The target is flagella basal body P-ring formation protein FlgA, from Acetobacteraceae.

Here is its sequence: MIRRLFLAGAGLAGFAVAAAAQEAAGPSAPSTFIEVIPTEGRAPVELAAAQVVRVARVENYTVIDTTAWVQQRTIEPVDSVARRLITAGQRLVPLTDLSGARIYLAADRVVLVRDAQERYATGARTAIVMVGLRLTTDIAVRESVGEVMAALRRAGASNGG

And here is the starting minibinder: DPFLDRLFASPRFQRLSEDAKDDVREAAQDYKPHIFLSAASGASPRQLREIARQLQGELRELVRNN

Modelled complex:
């Protein structure tokens, strides 16, 4: 995906970050960037915490899905990335995918939570519709609808929770 | 991956500049994670094949347009 290289802003200078924040005048400005160490020995990148959609494990690395349809791969563990995003102000919902792996979804990008249908009958209890994922909007998880809704409430109450 | 092996061996790919080859290789690195995460998220075998066809088409277009 050639667009990922151009959209990810390879070569962003620190001065451009301030300008980008000013250009987001309509919606809330991005509050914080986090530094992420890519796979394959690449230089660290800065990622806008507010633009993250999903953090998930793929084998021995972590994949960060963003609203720009760019996936950032990192050697950092999924839980470490999630903690950094939460510290940066992102509201993440920890859930379990059908492989049994921990995933984190951006609470603000959850659109619909419903009982799982005939998708991977083993272990799937809830399907979650997200905005910001290019190739699929449905994510099946092992948690029940009630458990997903409780997790969403906890993520929304992070200041008190 | 048999598709990626064929893509990288194809005459169109081999005629690309080294910079264009690197761009295609970078785009191809997202192929496996998209398939893996779609499966882990509940995509059916049919849906996975459709996603794979879409990703393959995009990689072929990238080669063609460079």
């Amino acid at each position: 995906m050639i667009r990922r290289l151009f959209l990810a802003g390879a070569g962003l200078a620190g001065f451009a970050v301030a300008a980008a924040a000013q250009e987001a005048a309509g919606p809330s400005a991005p509050s914080t960037f986090i530094e992420v160490i890519p796979t394959e020995g690449r230089a660290p990148v800065e990622l806008a915490a507010a633009q993250v959609v999903r953090v998930a494990r793929v084998e021995n690395y972590t994949v960060i899905d963003t609203t720009a349809w760019v996936q950032q791969r990192t050697i950092e563990p999924v839980d470490s990335v999630a903690r950094r995003l939460i510290t940066a102000g992102q509201r993440l919902v920890p859930l379990t995918d059908l492989s049994g792996a921990r995933i984190y979804l951006a609470a603000d990008r959850v659109v619909l939570v419903r009982d799982a249908q005939e998708r991977y009958a083993t272990g799937a209890r809830t399907a979650i519709v997200m905005v910001g994922l290019r190739l699929t909007t449905d994510i099946a998880v092992r948690e029940s609808v009630g458990e997903v809704m409780a997790a969403l409430r906890r993520a929304g109450a992070s200041n008190g929770g | 991956d048999p598709f990626l092996d064929r893509l990288f061996a194809s005459p169109r790919f081999q005629r690309l500049s080294e910079d264009a080859k690197d761009d295609v290789r970078e785009a191809a690195q997202d192929y496996k994670p998209h398939i893996f995460l779609s499966a882990a998220s509940g995509a059916s075998p049919r849906q996975l094949r459709e996603i794979a066809r879409q990703l393959q088409g995009e990689l072929r277009e990238l080669v063609r347009n460079n």

All the structures and binding effects that follow are computed, not measured.

We begin with F36Y, in the binder's third helix, where Phe36 rests against the target's Val58. Relative to the starting design, the replacement seems to leave predicted complex formation about the same, so it is not kept. Tyr36 still meets Val58, and the binder's Pro33 and Leu37 gain contacts with FlgA's Val63 and Ala56, respectively. Either aromatic ring apparently serves.

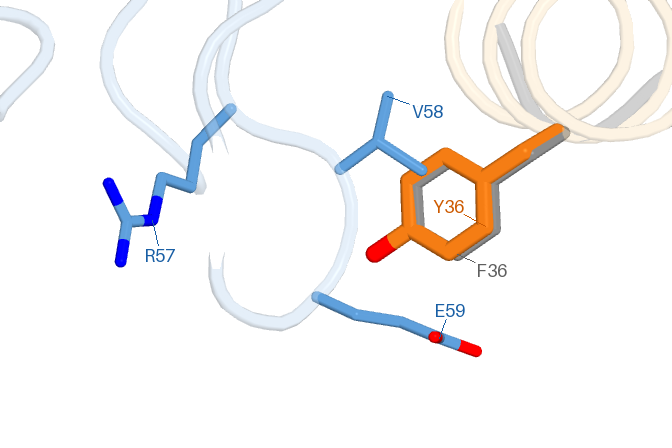
F36Y is shown near Val58, with the old side chain gray, the new one orange and target residues blue. Here and below, any dashes link polar atoms that lie close in one sampled model; the description keeps to bonds found in a majority of the models.

Next comes A40E/A43F. Ala40, in helix 3, sits against the target's Asp97 and forms a backbone hydrogen bond with its Leu98, while Ala43, in a binder loop, has no steady contact. The pair severely compromises predicted affinity, and the binder cannot be placed reliably. A glutamate beside Asp97 may be repelled, though either replacement could be responsible.

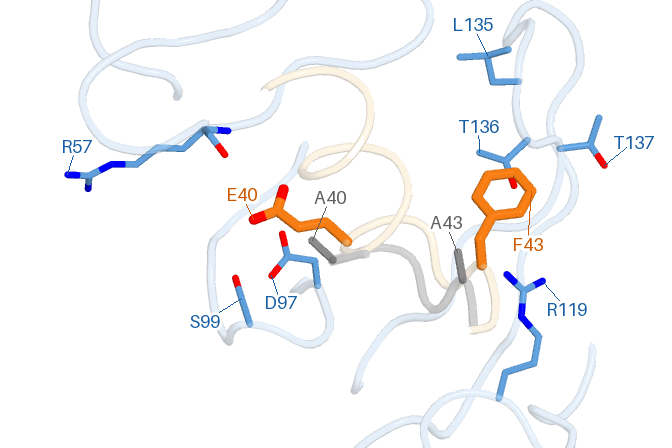
A40E/A43F is laid onto the earlier design's pose, near the target's Asp97 and Thr136.

Now consider L37F. Leu37, also in helix 3, nestles against Arg54, Val58 and Val63 on the target's strands. The replacement yields a much looser binder in the prediction, with no dependable bound arrangement. The rigid, bulkier ring probably does not fit where leucine does.

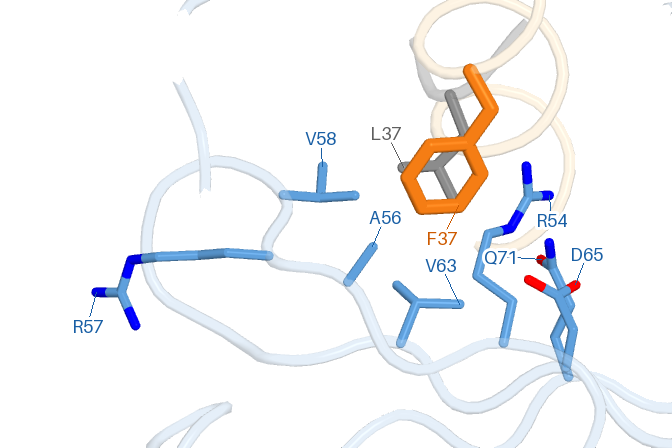
L37F is shown with the target's Arg54, Val58 and Val63.

Earlier in that helix, Q29T/D30A changes two partners of the target's Arg73. Gln29 lies against it and hydrogen bonds to both it and FlgA's Glu40, while Asp30 forms a salt bridge with the arginine. Relative to the running best, the pair is predicted to strongly disfavor complex formation. No reliable placement emerges. Losing the charge pairing may matter, but the two effects are not separated.

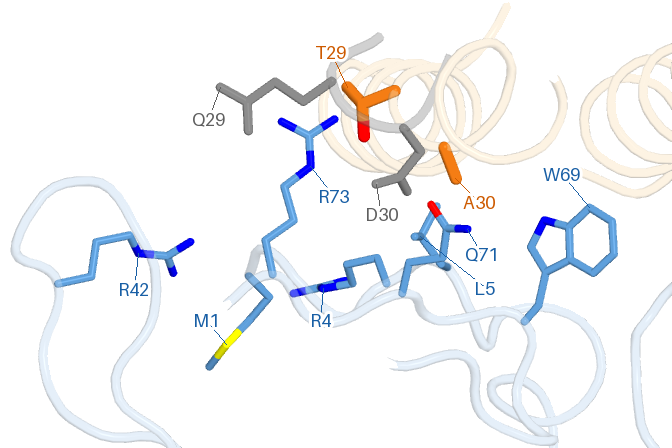
Q29T/D30A is shown with the target's Arg42, Gln71 and Arg73.

P33A replaces a proline within helix 3 that leans on the target's Tyr61. The mutation boosts predicted affinity and becomes the running best. Ala33 only grazes FlgA's Val58, Val63 and Gln71, and the binder's Gln29 loses its hydrogen bonds to the target, so the contacts do not explain the gain. Alanine may instead steady the helix, since it has the backbone amide hydrogen that proline lacks.

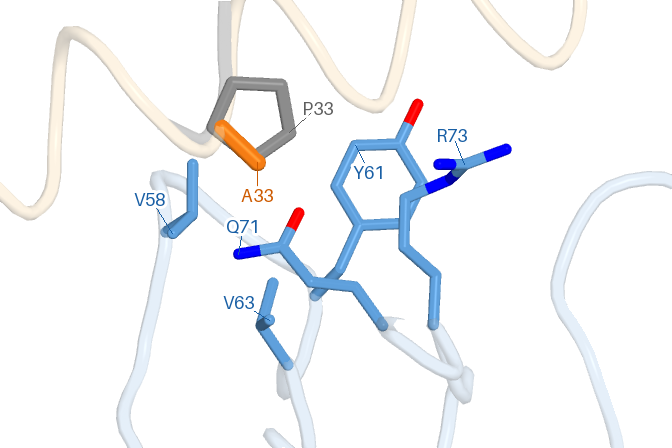
P33A is shown with the target's Val58, Tyr61 and Val63.

On that background comes H34E/F36Y. His34, in helix 3, touches the target's Gln71 and Leu135, and Phe36 touches its Val58. The pair yields a tighter predicted binder and is carried forward with P33A. Glu34 hydrogen bonds to Gln71 and keeps the Leu135 contact, despite lying near the target's negatively charged Asp65. Tyr36 stays on Val58, while the binder's Ile51 eases off Leu135. The new hydrogen bond may help, as F36Y alone changed little, but that trial still had Pro33, so the credit is uncertain.

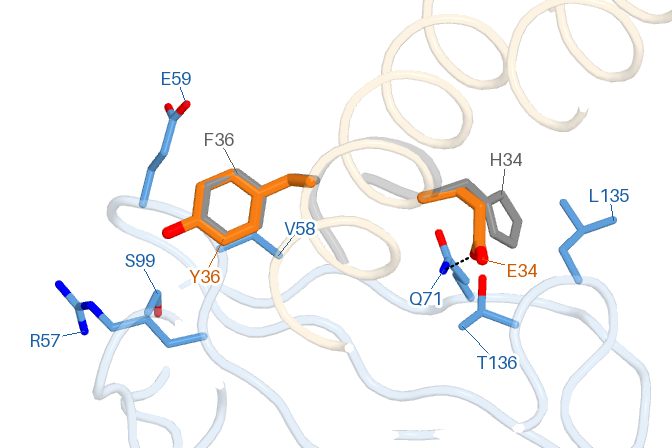
H34E/F36Y is shown with the target's Val58, Gln71 and Leu135.

Over in helix 4, E58F replaces a glutamate that forms a salt bridge with the target's Arg134. Relative to the running best, it seems to strongly disfavor the modelled complex. Phe58 scarcely reaches the arginine, which suggests that a ring cannot stand in for a negative charge at this target loop.

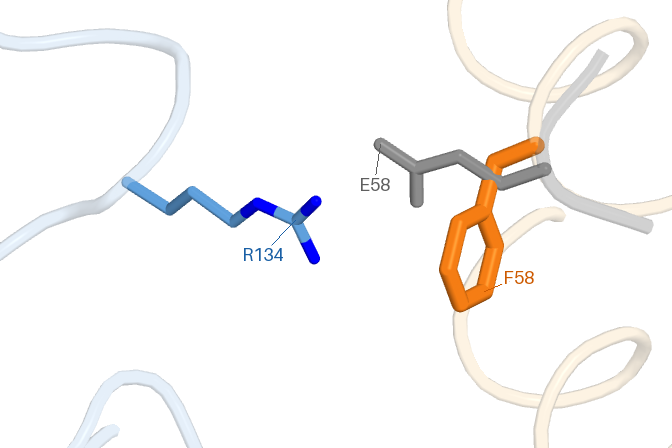
E58F is shown beside the target's Arg134.

S38G removes a helix 3 side chain where the binder hydrogen bonds to the target's Thr136. The mutation largely spares predicted affinity, and the running best stands. Gly38 merely brushes Thr136, so that bond appears dispensable.

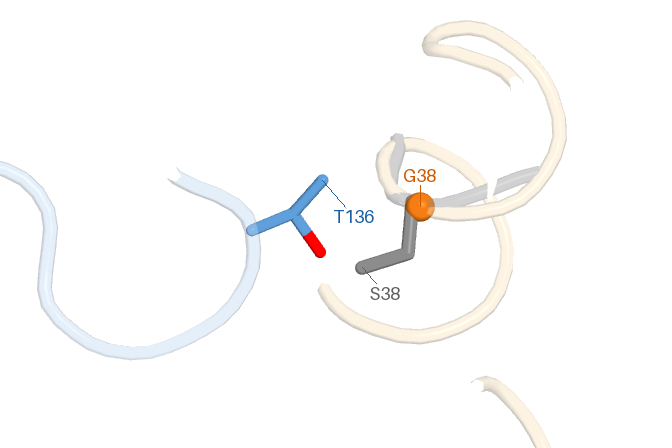
S38G is shown beside the target's Thr136.

I51S takes us back to helix 4, where Ile51 lightly touches the target's Leu135 and Thr136. It yields a looser predicted binder. Ser51 retains only a faint contact with Leu135. So small a change in contacts explains little, though isoleucine may also support the binder's own fold.

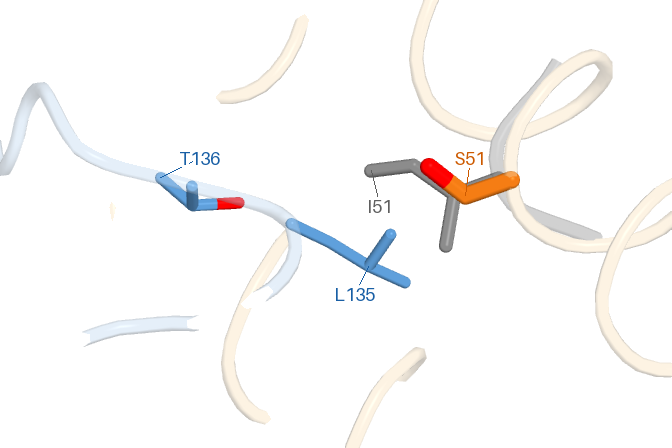
I51S is shown with the target's Leu135 and Thr136.

The next trial is D30E/S41V, both in helix 3. Asp30 pairs with the target's Arg73, while Ser41 rests on its Ile139 and shares a backbone hydrogen bond with its Ala140. Relative to the running best, the pair is computed to disfavor complex formation. Val41 preserves those contacts, but Glu30 loses the salt bridge, and the binder's Leu37 comes off FlgA's Arg54. Either loss could contribute, and neither replacement is tested alone.

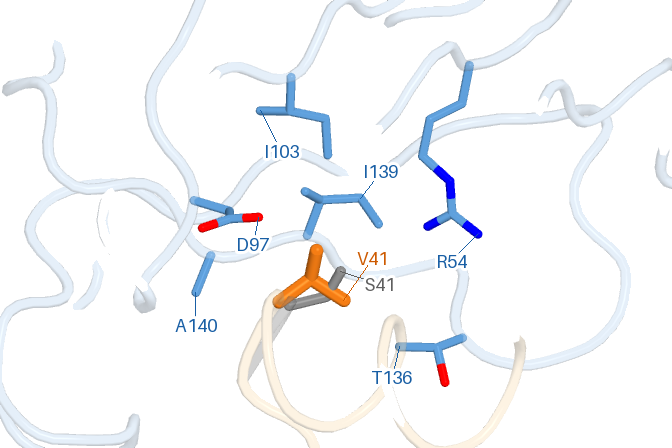
S41V is shown with the target's Arg54, Ile139 and Ala140.

With L37Q/Q54A, we change the leucine seated on the target's Arg54, Val58 and Val63, plus a helix 4 glutamine that skims its Arg134 and Leu135. The pair greatly compromises predicted affinity. Gln37 keeps the leucine's partners and adds hydrogen bonds to FlgA's Asp65 and Gln71. But the binder shifts: its Ala33 settles on Val58, its Ser38 loses the bond to Thr136, and its Leu55 leaves Leu135. A polar amide beside two valines is plausibly costly, although Q54A may contribute.

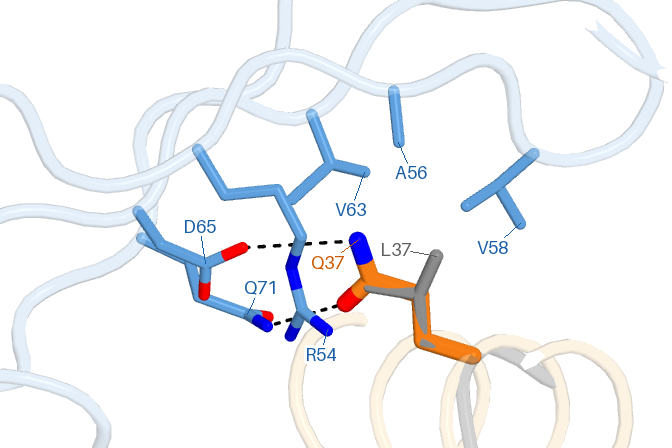
L37Q is shown near the target's Val58, Val63, Asp65 and Gln71, with the old binder laid onto the new pose.

S41W/E58Q alters the serine at the target's Ile139 and Ala140, and the glutamate paired with its Arg134. It is expected to yield a far looser binder, and no trustworthy placement is found. Tryptophan may force the backbones apart, and glutamine lacks the charge for a salt bridge, but we cannot divide the blame.

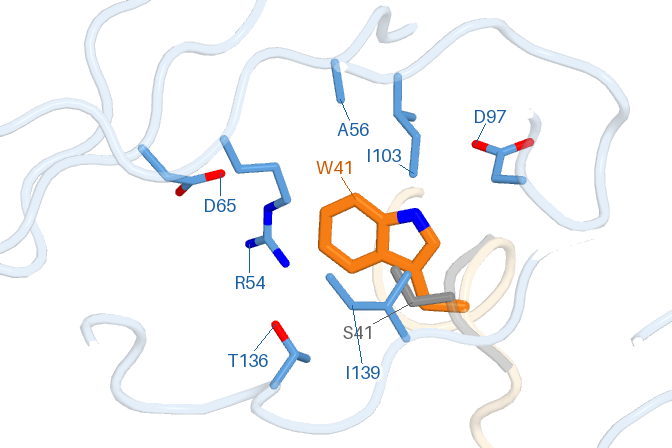
S41W is shown with the target's Arg54, Asp97 and Ile139.

E58D shortens that same partner of the target's Arg134 by one carbon. Relative to the running best, it seems to disfavor predicted complex formation. Asp58 still makes the salt bridge, so the contacts leave this unexplained. Perhaps glutamate's longer reach allows better geometry.

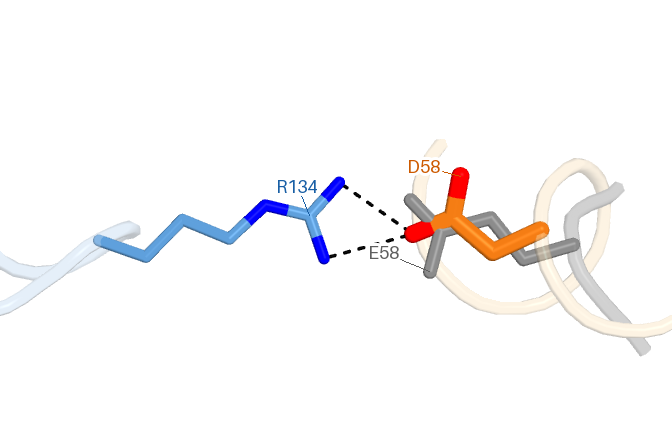
E58D is shown beside the target's Arg134.

Now take E34Q/S38H. Glu34 hydrogen bonds to the target's Gln71 and touches its Leu135, close to Asp65, while Ser38 bonds to its Thr136. The pair compromises computed affinity. Gln34 now simply lies against Gln71, and His38 against Leu135. Losing the hydrogen bonds may outweigh relief from charge repulsion. Since glycine is tolerated at 38, the likelier causes are the change at 34 or histidine's bulk.

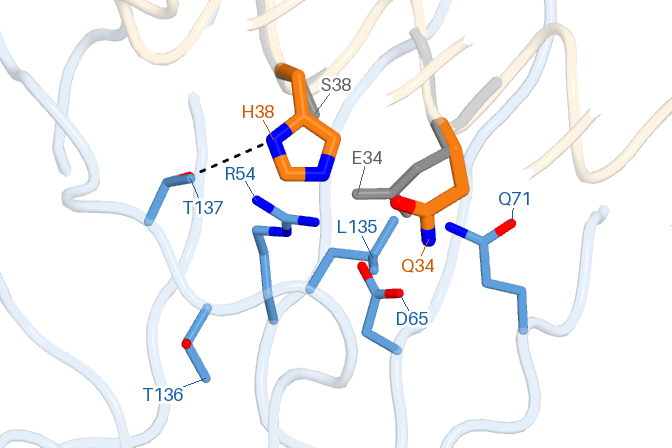
E34Q/S38H is shown with the target's Asp65, Gln71, Leu135 and Thr136.

Y36E replaces the ring resting on the target's Val58 with an acid. It yields a much looser binder in the model. Glu36 still contacts Val58, but sits close to FlgA's Glu59. Repulsion and poorer cover for the valine are both likely costs, apparently not offset by a new backbone hydrogen bond between the binder's Glu26 and the target's Arg73.

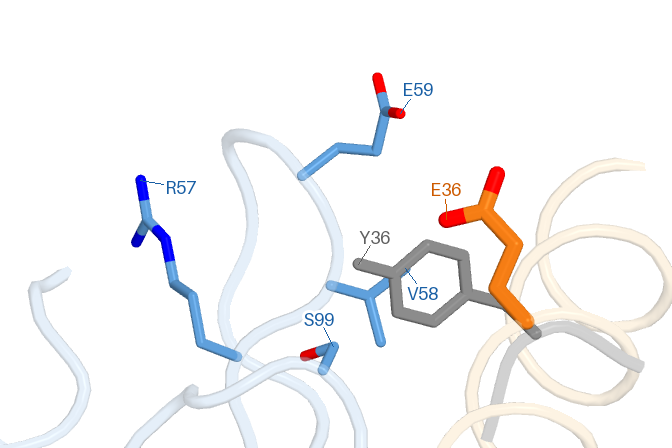
Y36E is shown with the target's Val58 and Glu59.

Q54V changes the helix 4 glutamine that just reaches the target's Arg134 and Leu135. The mutation leaves predicted affinity about the same and is not kept. Val54 grazes only Arg134, suggesting a tolerant position at the rim of the interface.

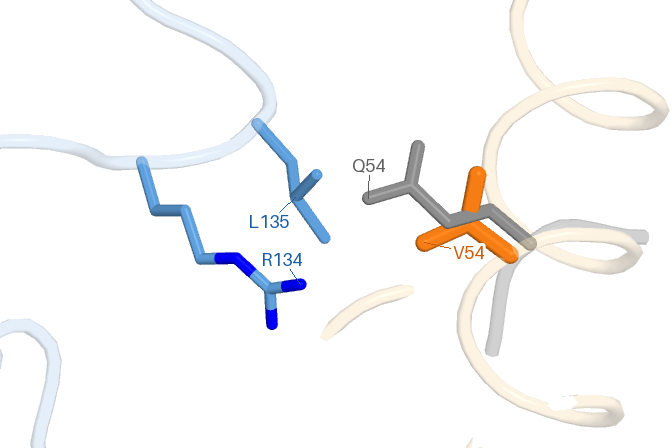
Q54V is shown with the target's Arg134 and Leu135.

Next door, L55P replaces a leucine pressed against the target's Leu135. It is predicted to yield a far looser binder. Pro55 only skims FlgA's Arg134, and although the binder's Ile51 now meets Leu135, its Ser38 loses the bond to Thr136. Proline probably distorts helix 4 as well as removing a hydrophobic contact.

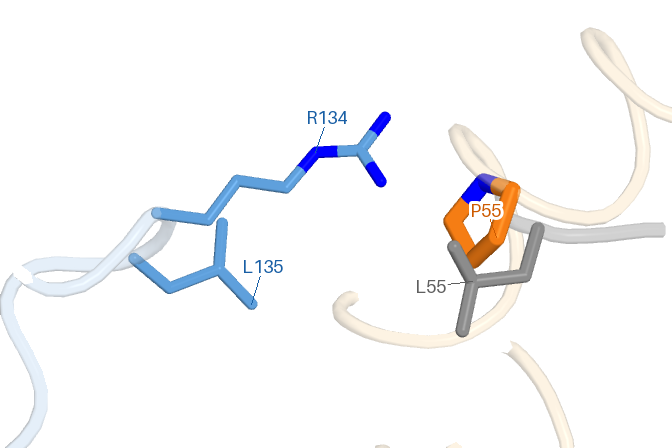
L55P is shown with the target's Arg134 and Leu135.

The best design overall carries P33A/H34E/F36Y and is predicted to bind far better than the start, with a confidently modelled interface.

Here is its sequence: DPFLDRLFASPRFQRLSEDAKDDVREAAQDYKAEIYLSAASGASPRQLREIARQLQGELRELVRNN

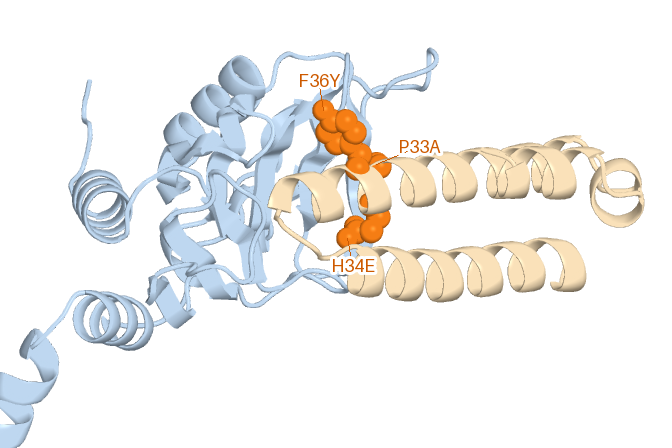
The final complex has the target in pale blue, the binder in pale orange and the changed side chains as orange spheres.

So what does FlgA want from a binder? The predictions favor a third helix with alanine rather than proline at 33, leucine at 37 against the target's valines, and an aromatic ring at 36 over its Val58. They favor a design with glutamate at 34, bonded to the target's Gln71, and small residues at 40 and 41, where the two backbones meet, although that evidence comes from paired replacements.

Around this core, the favored design sets Glu26 and Asp30 against the target's Arg73, with Glu26 also reaching its Arg42. In helix 4, the predictions prefer hydrophobic Ile51 and Leu55 near the target's Leu135, and glutamate, even over aspartate, at 58 for its Arg134. Binder positions 38 and 54 allow some freedom. What the predictions discourage is a bulky ring at 37, an acid at 36, proline within these helices and, less certainly, a polar residue at 37 or large side chains at 40 and 41.